# Editing a nanobody against a Paenibacillus NTF2-family protein

The site on this nuclear transport factor 2 family protein from Paenibacillus mixes charged and greasy chemistry. It spans a largely polar helix, strands where acidic side chains lie close to hydrophobic ones, and a glycine-rich loop. A binder has to cover the nonpolar patches without leaving buried charges unpaired.

Target sequence: MVDVQLFLRRYNEVWNEPDAERRRRRIAELWTEEGAHYMETNAFVGHVAIEDRIRSTYERYVGTGEYIFEIDSSFNYHHDAVRLRWFMVPQSGGNVVAAGTVFILLDQYGRIQTDYQFSDAI

Starting nanobody: EVQLVESGGGQVETGGSLRLSCQASGSLSSLSVVAWFRQRPGKEREFVATIFILFGSTTYGSSVKGRFTISRDNAKSTVYLQMNSLKPEDTAVYYCYARRGLKFSWGQGTQVTVSS

The two are predicted to dock like this:
Amino acid sequence: MVDVQLFLRRYNEVWNEPDAERRRRRIAELWTEEGAHYMETNAFVGHVAIEDRIRSTYERYVGTGEYIFEIDSSFNYHHDAVRLRWFMVPQSGGNVVAAGTVFILLDQYGRIQTDYQFSDAI
Amino acid sequence: EVQLVESGGGQVETGGSLRLSCQASGSLSSLSVVAWFRQRPGKEREFVATIFILFGSTTYGSSVKGRFTISRDNAKSTVYLQMNSLKPEDTAVYYCYARRGLKFSWGQGTQVTVSS
Repeated sequence: MVDVQLFLRRYNEVWNEPDAERRRRRIAELWTEEGAHYMETNAFVGHVAIEDRIRSTYERYVGTGEYIFEIDSSFNYHHDAVRLRWFMVPQSGGNVVAAGTVFILLDQYGRIQTDYQFSDAI
Repeated sequence: EVQLVESGGGQVETGGSLRLSCQASGSLSSLSVVAWFRQRPGKEREFVATIFILFGSTTYGSSVKGRFTISRDNAKSTVYLQMNSLKPEDTAVYYCYARRGLKFSWGQGTQVTVSS
């Protein structure tokens, strides 16, 4: 039985994690060893590739002090699949500057086998 | 649009405590985050604390961590900021902020003044 709220919290936190060692540990807990993170134009397979992707995104948007990633309070979960919305927002508050949807396929232990990230119009 | 009403501000001596309240129109469960920001005299608005409604997890600005605590009461649709060990530099207008989807709201603010 998957604790979806704990999963969502950990997923949200990893994109905002400043400490590289904690980020690596969280990624290994979240994705299966051969887990795949797909964007519209890129694929990242395995923990090393996924870490590089998350680290570069953190450094570009969050580590500057400008933005933070949030997930929407609503989500869908059934048949080991999660659909969630994410927002990139100013750390100072205010308008959403980027948004998207992630579709996530979990294994029986609640780890990500595959997730698909889409950008949405705002 | 969610409406936010802050209360609990006032004047207190250094080392004292205050508890701010932010009452939201409608259920807290419809919100993604509720947060406190503050604007100190002559400064830009700065982040103080956030509670993520779905998870109950919290984050704090470095200047207040360990002294301030954000919490909520779902039945009253209210988020609190407990401020302990107050310092003169905590003097500010404190604003409640909430996000629902793509929309957000600010409260009107409540003044906190910490005297030496």

Every structure and outcome here comes from computation, not from a measured affinity. Numbering runs sequentially along each chain rather than following an antibody scheme, and all edits are to the binder.

## F55Y

In CDR2, F55 lies against the target's L8, R9 and I71. For this binder, F55Y is predicted to help binding, and it is carried forward. Y55 keeps the contact with R9, gives up L8 and I71, and hydrogen-bonds to the target's N12, while framework residue F37 picks up the target's Q91. The hydroxyl probably suits this helix because it gives the ring a polar partner.

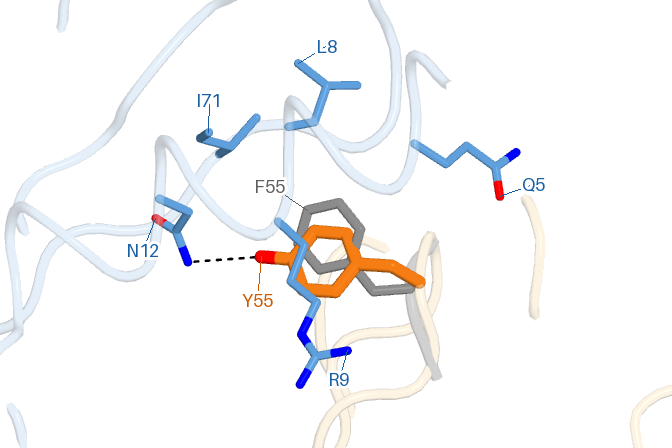
F55Y with target Q5, L8, R9, N12 and I71, showing the old side chain in gray, the new one in orange and target residues in blue. Only one of the repeated predictions is pictured each time, with dashes for its possible hydrogen bonds; the text counts only contacts that most of the models share.

## L54E and F104K

L54 in CDR2 touches the target's Q5 and F75, and F104 in CDR3 covers its G94 and N95. Predicted binding strength for this mutant is far lower than for the best design so far. No reliable pose emerges. Both edits put a charge where a hydrophobic side chain sat, and either could be responsible.

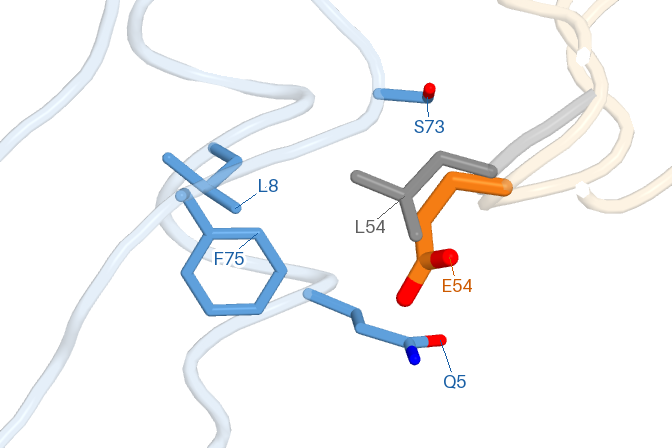
L54E with target Q5, L8, S73 and F75.

## L54F and Y55P

This pair replaces L54, on the target's Q5 and F75, and Y55, on its R9 and N12. The model makes it a large loss for binding and cannot place the nanobody with confidence. Proline removes the hydroxyl and constrains the backbone, and phenylalanine may be too bulky next door.

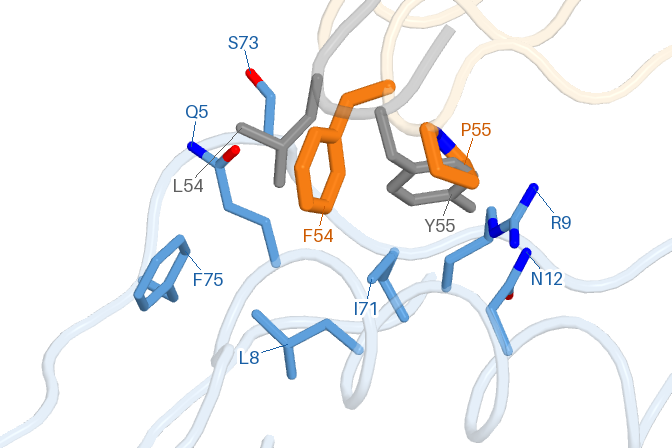
L54F and Y55P with target Q5, L8, R9, N12 and F75.

## S32Y

S32 in CDR1 only grazes the target from E70 to S73. The S32Y mutant's computed affinity is far lower than that of the best design so far. With no dependable pose to inspect, I can only suggest that the ring does not fit among its present neighbours.

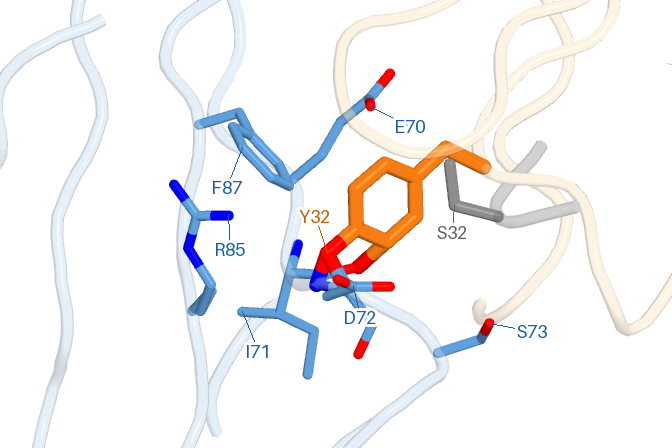
S32Y with target E70, I71, D72, S73 and F87.

## L54F and Y55S

Again the edits replace the leucine on target Q5 and F75 and the tyrosine on target R9 and N12. In silico, they should lower affinity sharply, and the binding mode is unresolved. Serine has a hydroxyl but lacks tyrosine's reach and flat surface, although L54F could equally be at fault.

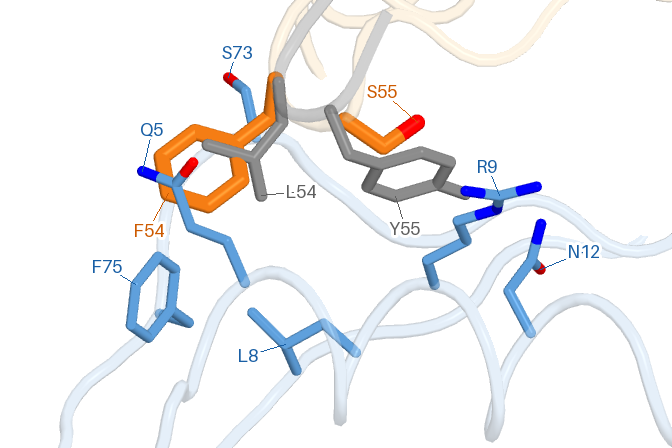
L54F and Y55S with target L8, R9, N12 and F75.

## Y55E and G101H

Y55 engages the target's R9 and N12, while G101 in CDR3 skims its D72 and F87. In terms of predicted binding, these edits make the binder far inferior to the best design so far. No convincing complex forms in the model. Glutamate might have paired with R9, but the ring is gone, and histidine may crowd a turn that relies on glycine.

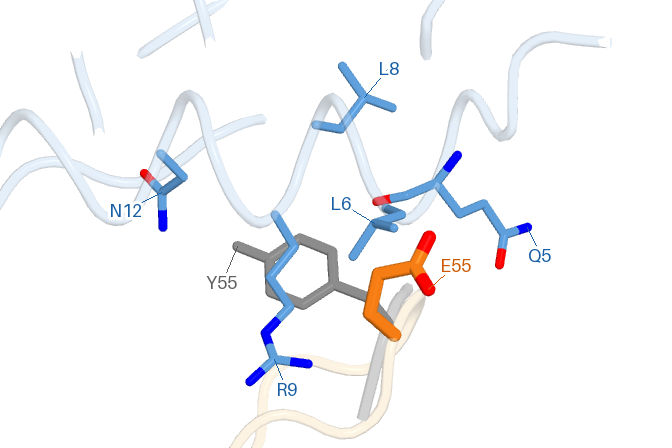
Y55E with target L8, R9 and N12.

## V33H and Y55P

V33 in CDR1 rests on the target's E70, and Y55 on its R9 and N12. For this binder, the pair is expected to hinder binding severely. The pose is uncertain, and since proline again displaces the tyrosine, we learn little about histidine itself.

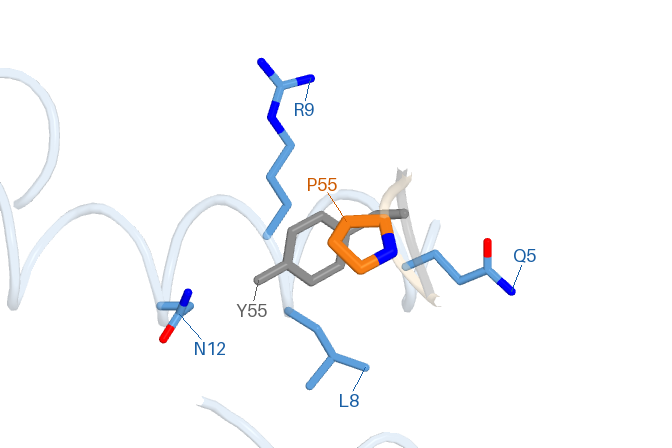
Y55P with target Q5, L8, R9 and N12.

## L31T and V33Y

In CDR1, L31 brushes the target's S73 and V33 meets its E70. Modelled binding strength falls far below that of the best design so far, with no trustworthy pose. Tyrosine may overfill the valine's space, or the loop may need the leucine to hold its shape.

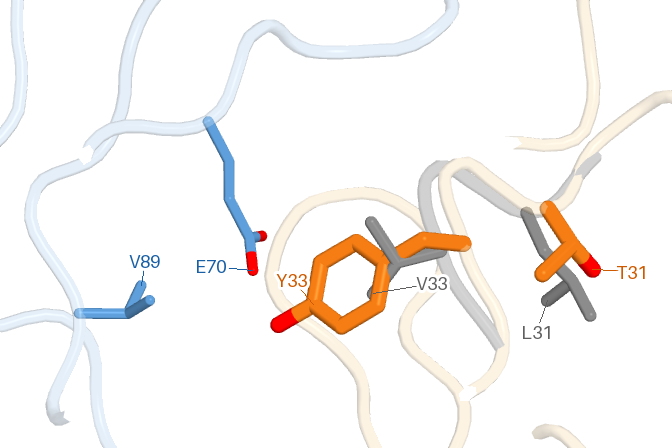
V33Y and L31T with target E70 and V89.

## F52K and R100E

F52 in CDR2 makes glancing contact with the target's N12 and E70, and R100 in CDR3 has no persistent partner. Together the edits are a predicted gain for binding, and both are kept. K52 remains just as peripheral and E100 still has no partner, while binder F37 loses target Q91 and binder L54 loses target Q5. The contacts do not explain the gain, though a lysine near E70 may be electrostatically favorable.

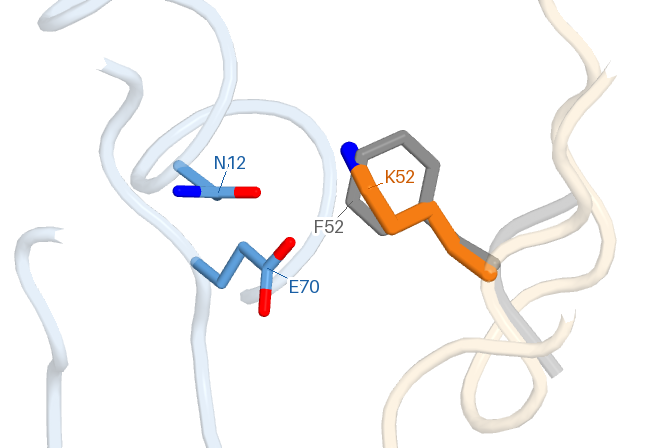
F52K with target N12 and E70.

## V33R and Y55P

These edits remove the valine against target E70 and the tyrosine against target R9 and N12. The mutant's affinity, as modelled, is much lower than that of the best design so far. It finds no settled pose, so any attraction between arginine and E70 evidently does not rescue a design carrying P55.

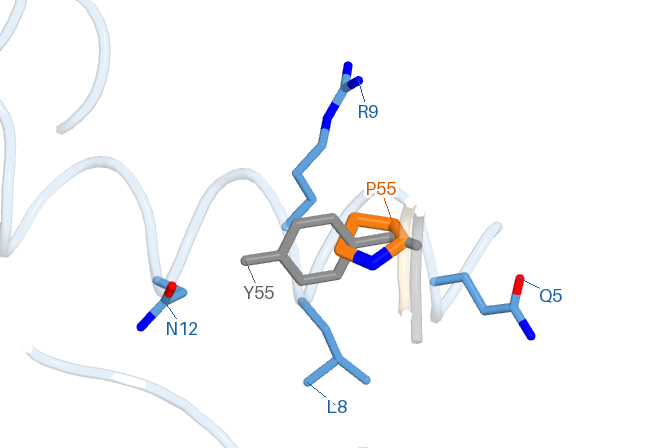
Y55P with target Q5, L8, R9 and N12.

## L54S and R99S

L54 now leans on the target's F75. R99 in CDR3 forms a salt bridge with target E70, lies against V89 and hydrogen-bonds to the G94 backbone. In silico, the two serines should lower affinity greatly. The docking is unreliable, probably because such short side chains cannot reach these partners.

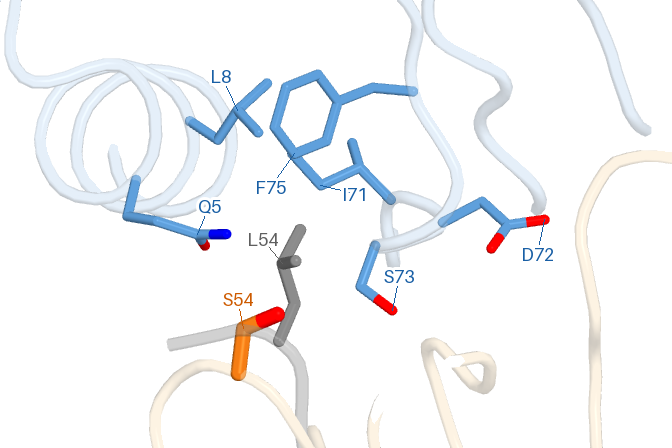
L54S with target Q5, L8, S73 and F75.

## S30D and F104V

S30 in CDR1 has a backbone hydrogen bond with the target's S73, and F104 covers its G94 and N95. For binding the target, this mutant is predicted to be inferior to the best design so far. D30 and V104 keep only faint contact with those partners, and binder Y97 and R99 both lose their hydrogen bonds to G94. New contacts, from binder S32 to target D72, F37 to G93 and R99 to F87, apparently do not compensate. I suspect the F104 ring helps seat the glycine-rich loop, but its effect is not isolated.

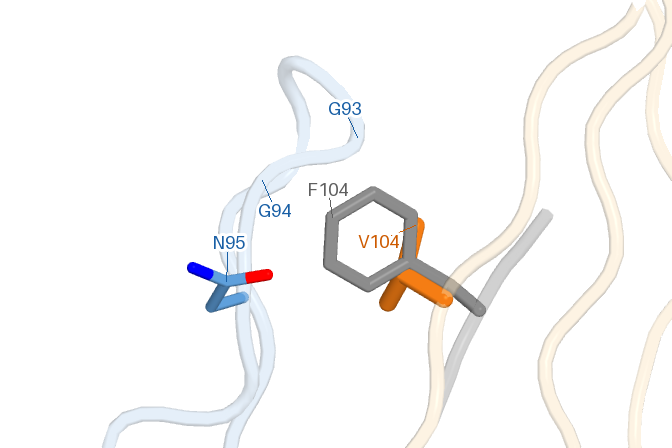
F104V with target G93, G94 and N95.

## S32Y and K103G

S32 now sits against the target's D72, and K103 in CDR3 makes no lasting contact. For this binder, the pair is predicted to help binding greatly, and both edits are carried forward. Y32 spreads across the target's E70, I71, D72 and F87, while G103 stays out of contact. Binder K52 now lies against E70 and takes over the salt bridge from R99, and binder S30 loses its bond to target S73.

The same tyrosine fared very badly earlier, so context matters. K52, E100 and G103 are all new since then, and any of them might let the ring settle onto the strand.

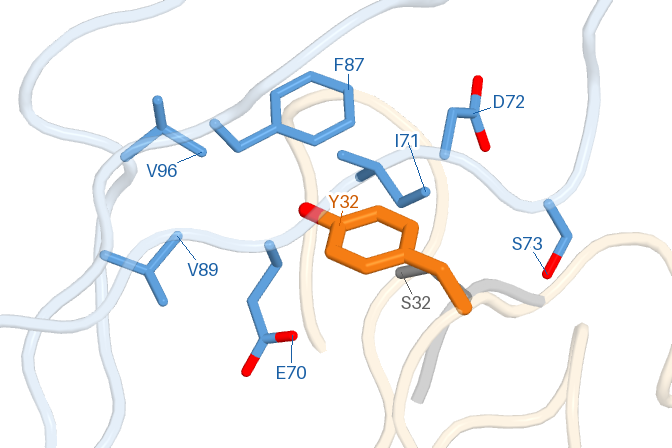
S32Y with target E70, I71, D72 and F87.

## S29R and I53T

S29 in CDR1 and I53 in CDR2 each lie at the fringe of the target's S73. Computed binding strength for this mutant is lower than for the best design so far. R29 gains a backbone hydrogen bond with S73, but binder L31 loses the one it had, and T53 remains marginal. That exchange does not clearly account for the drop.

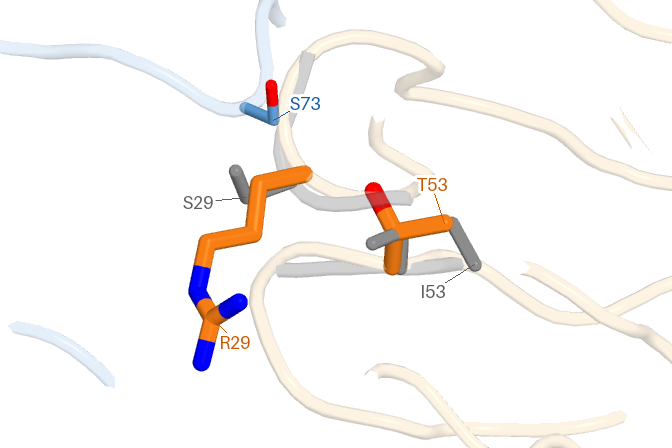
S29R and I53T with target S73.

## Y32S and K52F

These reversions replace Y32, on the target's E70, I71, D72 and F87, and K52, paired with E70. They are a large predicted loss for binding. S32 and F52 hardly reach the target, and although binder R99 recovers its salt bridge with E70, binder L31 loses its bond to target S73 and L54 leaves target L8 and S73. Since E100 and G103 remain, those two are not enough without the tyrosine, the lysine or both.

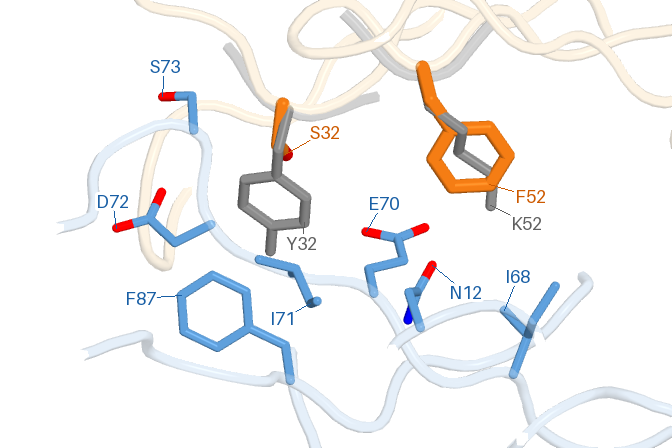
Y32S and K52F with target N12, E70, I71, D72 and F87.

## S57V and L102Q

S57 in CDR2 is just within reach of the target's R9 and E13, and L102 in CDR3 nestles against its F87 and V96. The mutant's expected affinity is far below that of the best design so far, and its placement is uncertain. An amide on that hydrophobic patch is a plausible cause, though valine beside two charges may contribute.

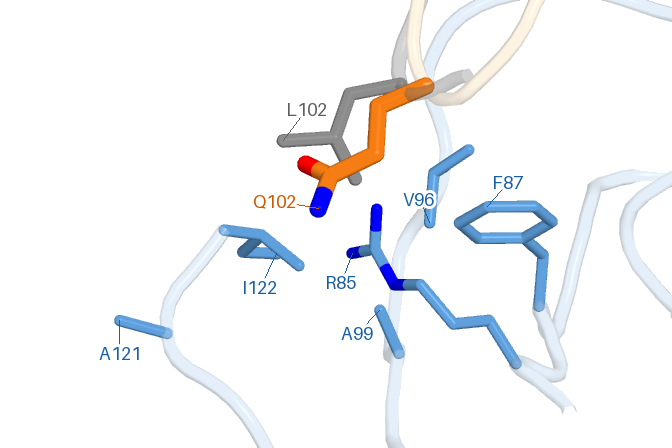
L102Q with target R85, F87, V96 and A99.

## I53G

I53 has only slight contact with the target's S73. In silico, I53G should lower affinity drastically, and no credible pose remains. So little contact can hardly explain this. More likely, isoleucine supports CDR2 from within and glycine lets the loop slacken.

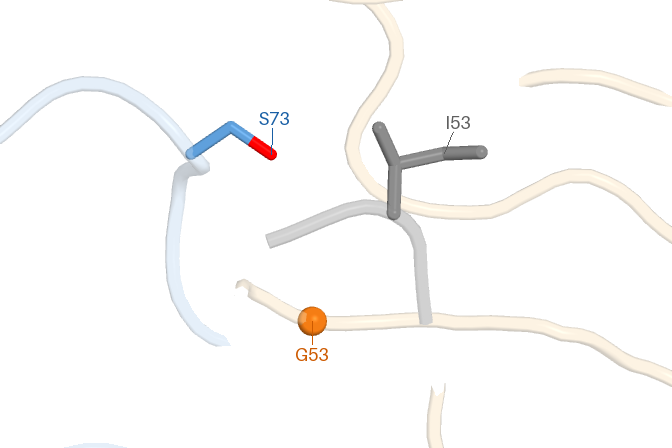
I53G with target S73.

## Y32I and Y55I

Y32 covers the target's E70, I71, D72 and F87, and Y55 holds its R9 and N12. The double edit is predicted to leave the binder far inferior to the best design so far. I32 keeps those partners except I71, and I55 touches L8 and R9 without bonding to N12.

Elsewhere, binder K52 gains a hydrogen bond to N12, R99 regains its salt bridge with E70, and the S73 bond moves from binder L31 to S30. Binder V33 and K52 no longer pack against E70. Hydrophobic bulk alone seems a poor substitute for at least one of these tyrosines.

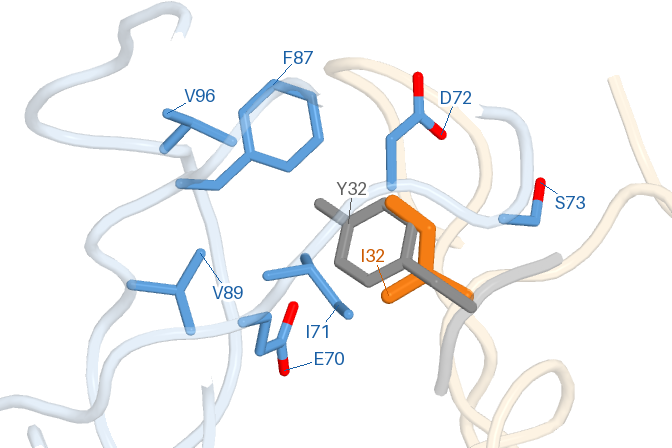
Y32I with target E70, I71, D72 and F87.

## L54I and S57D

L54 fits against the target's L8, S73 and F75, while S57 borders its R9 and E13. For this binder, the edits are predicted to hinder binding badly, leaving no well-defined complex. Isoleucine branches closer to the backbone and may fit poorly, or aspartate may be repelled by E13.

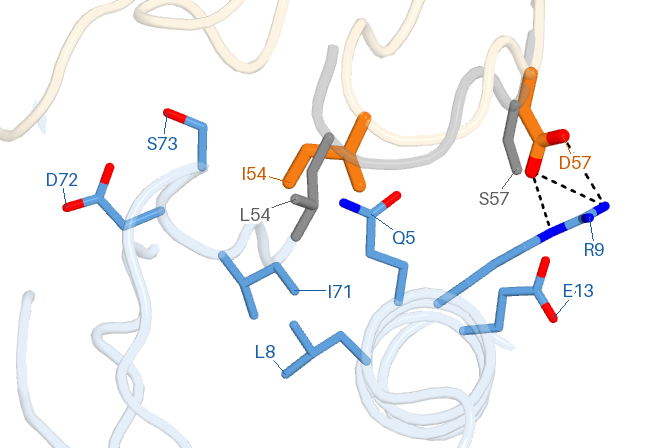
L54I and S57D with target L8, R9, E13 and S73.

## What this target wants

The best design overall carries S32Y, F52K, F55Y, R100E and K103G. It has a confidently modelled interface and is predicted to bind far better than the starting nanobody.

Final sequence: EVQLVESGGGQVETGGSLRLSCQASGSLSSLYVVAWFRQRPGKEREFVATIKILYGSTTYGSSVKGRFTISRDNAKSTVYLQMNSLKPEDTAVYYCYAREGLGFSWGQGTQVTVSS

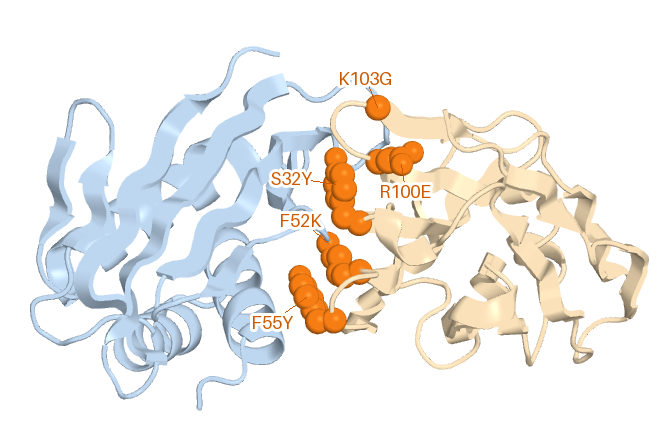
The final complex, with the target in pale blue, the binder in pale orange and the side chains that differ from the start as orange spheres.

The predictions favor tyrosine at binder position 55, with its ring on target R9 and a hydrogen bond to N12. They favor another at 32, across target E70 to D72 and F87, though it succeeds only in the design that also has K52, E100 and G103. Target E70 is met by the positive charge of K52 and the compact side chain of V33.

Around these, the favored design keeps leucines on the hydrophobic patches, L54 on target L8 and F75 and L102 on target F87 and V96. Binder Y97 and R99 hydrogen-bond to the target's G94 backbone, with F104 and F37 lying along the same loop.

The predictions argue against glycine at 53, even though that position scarcely touches the target. They also discourage replacing L54 or Y55, enlarging V33, shrinking R99 or F104, and making L102 polar, though these warnings come from paired edits and are less certain for any one position.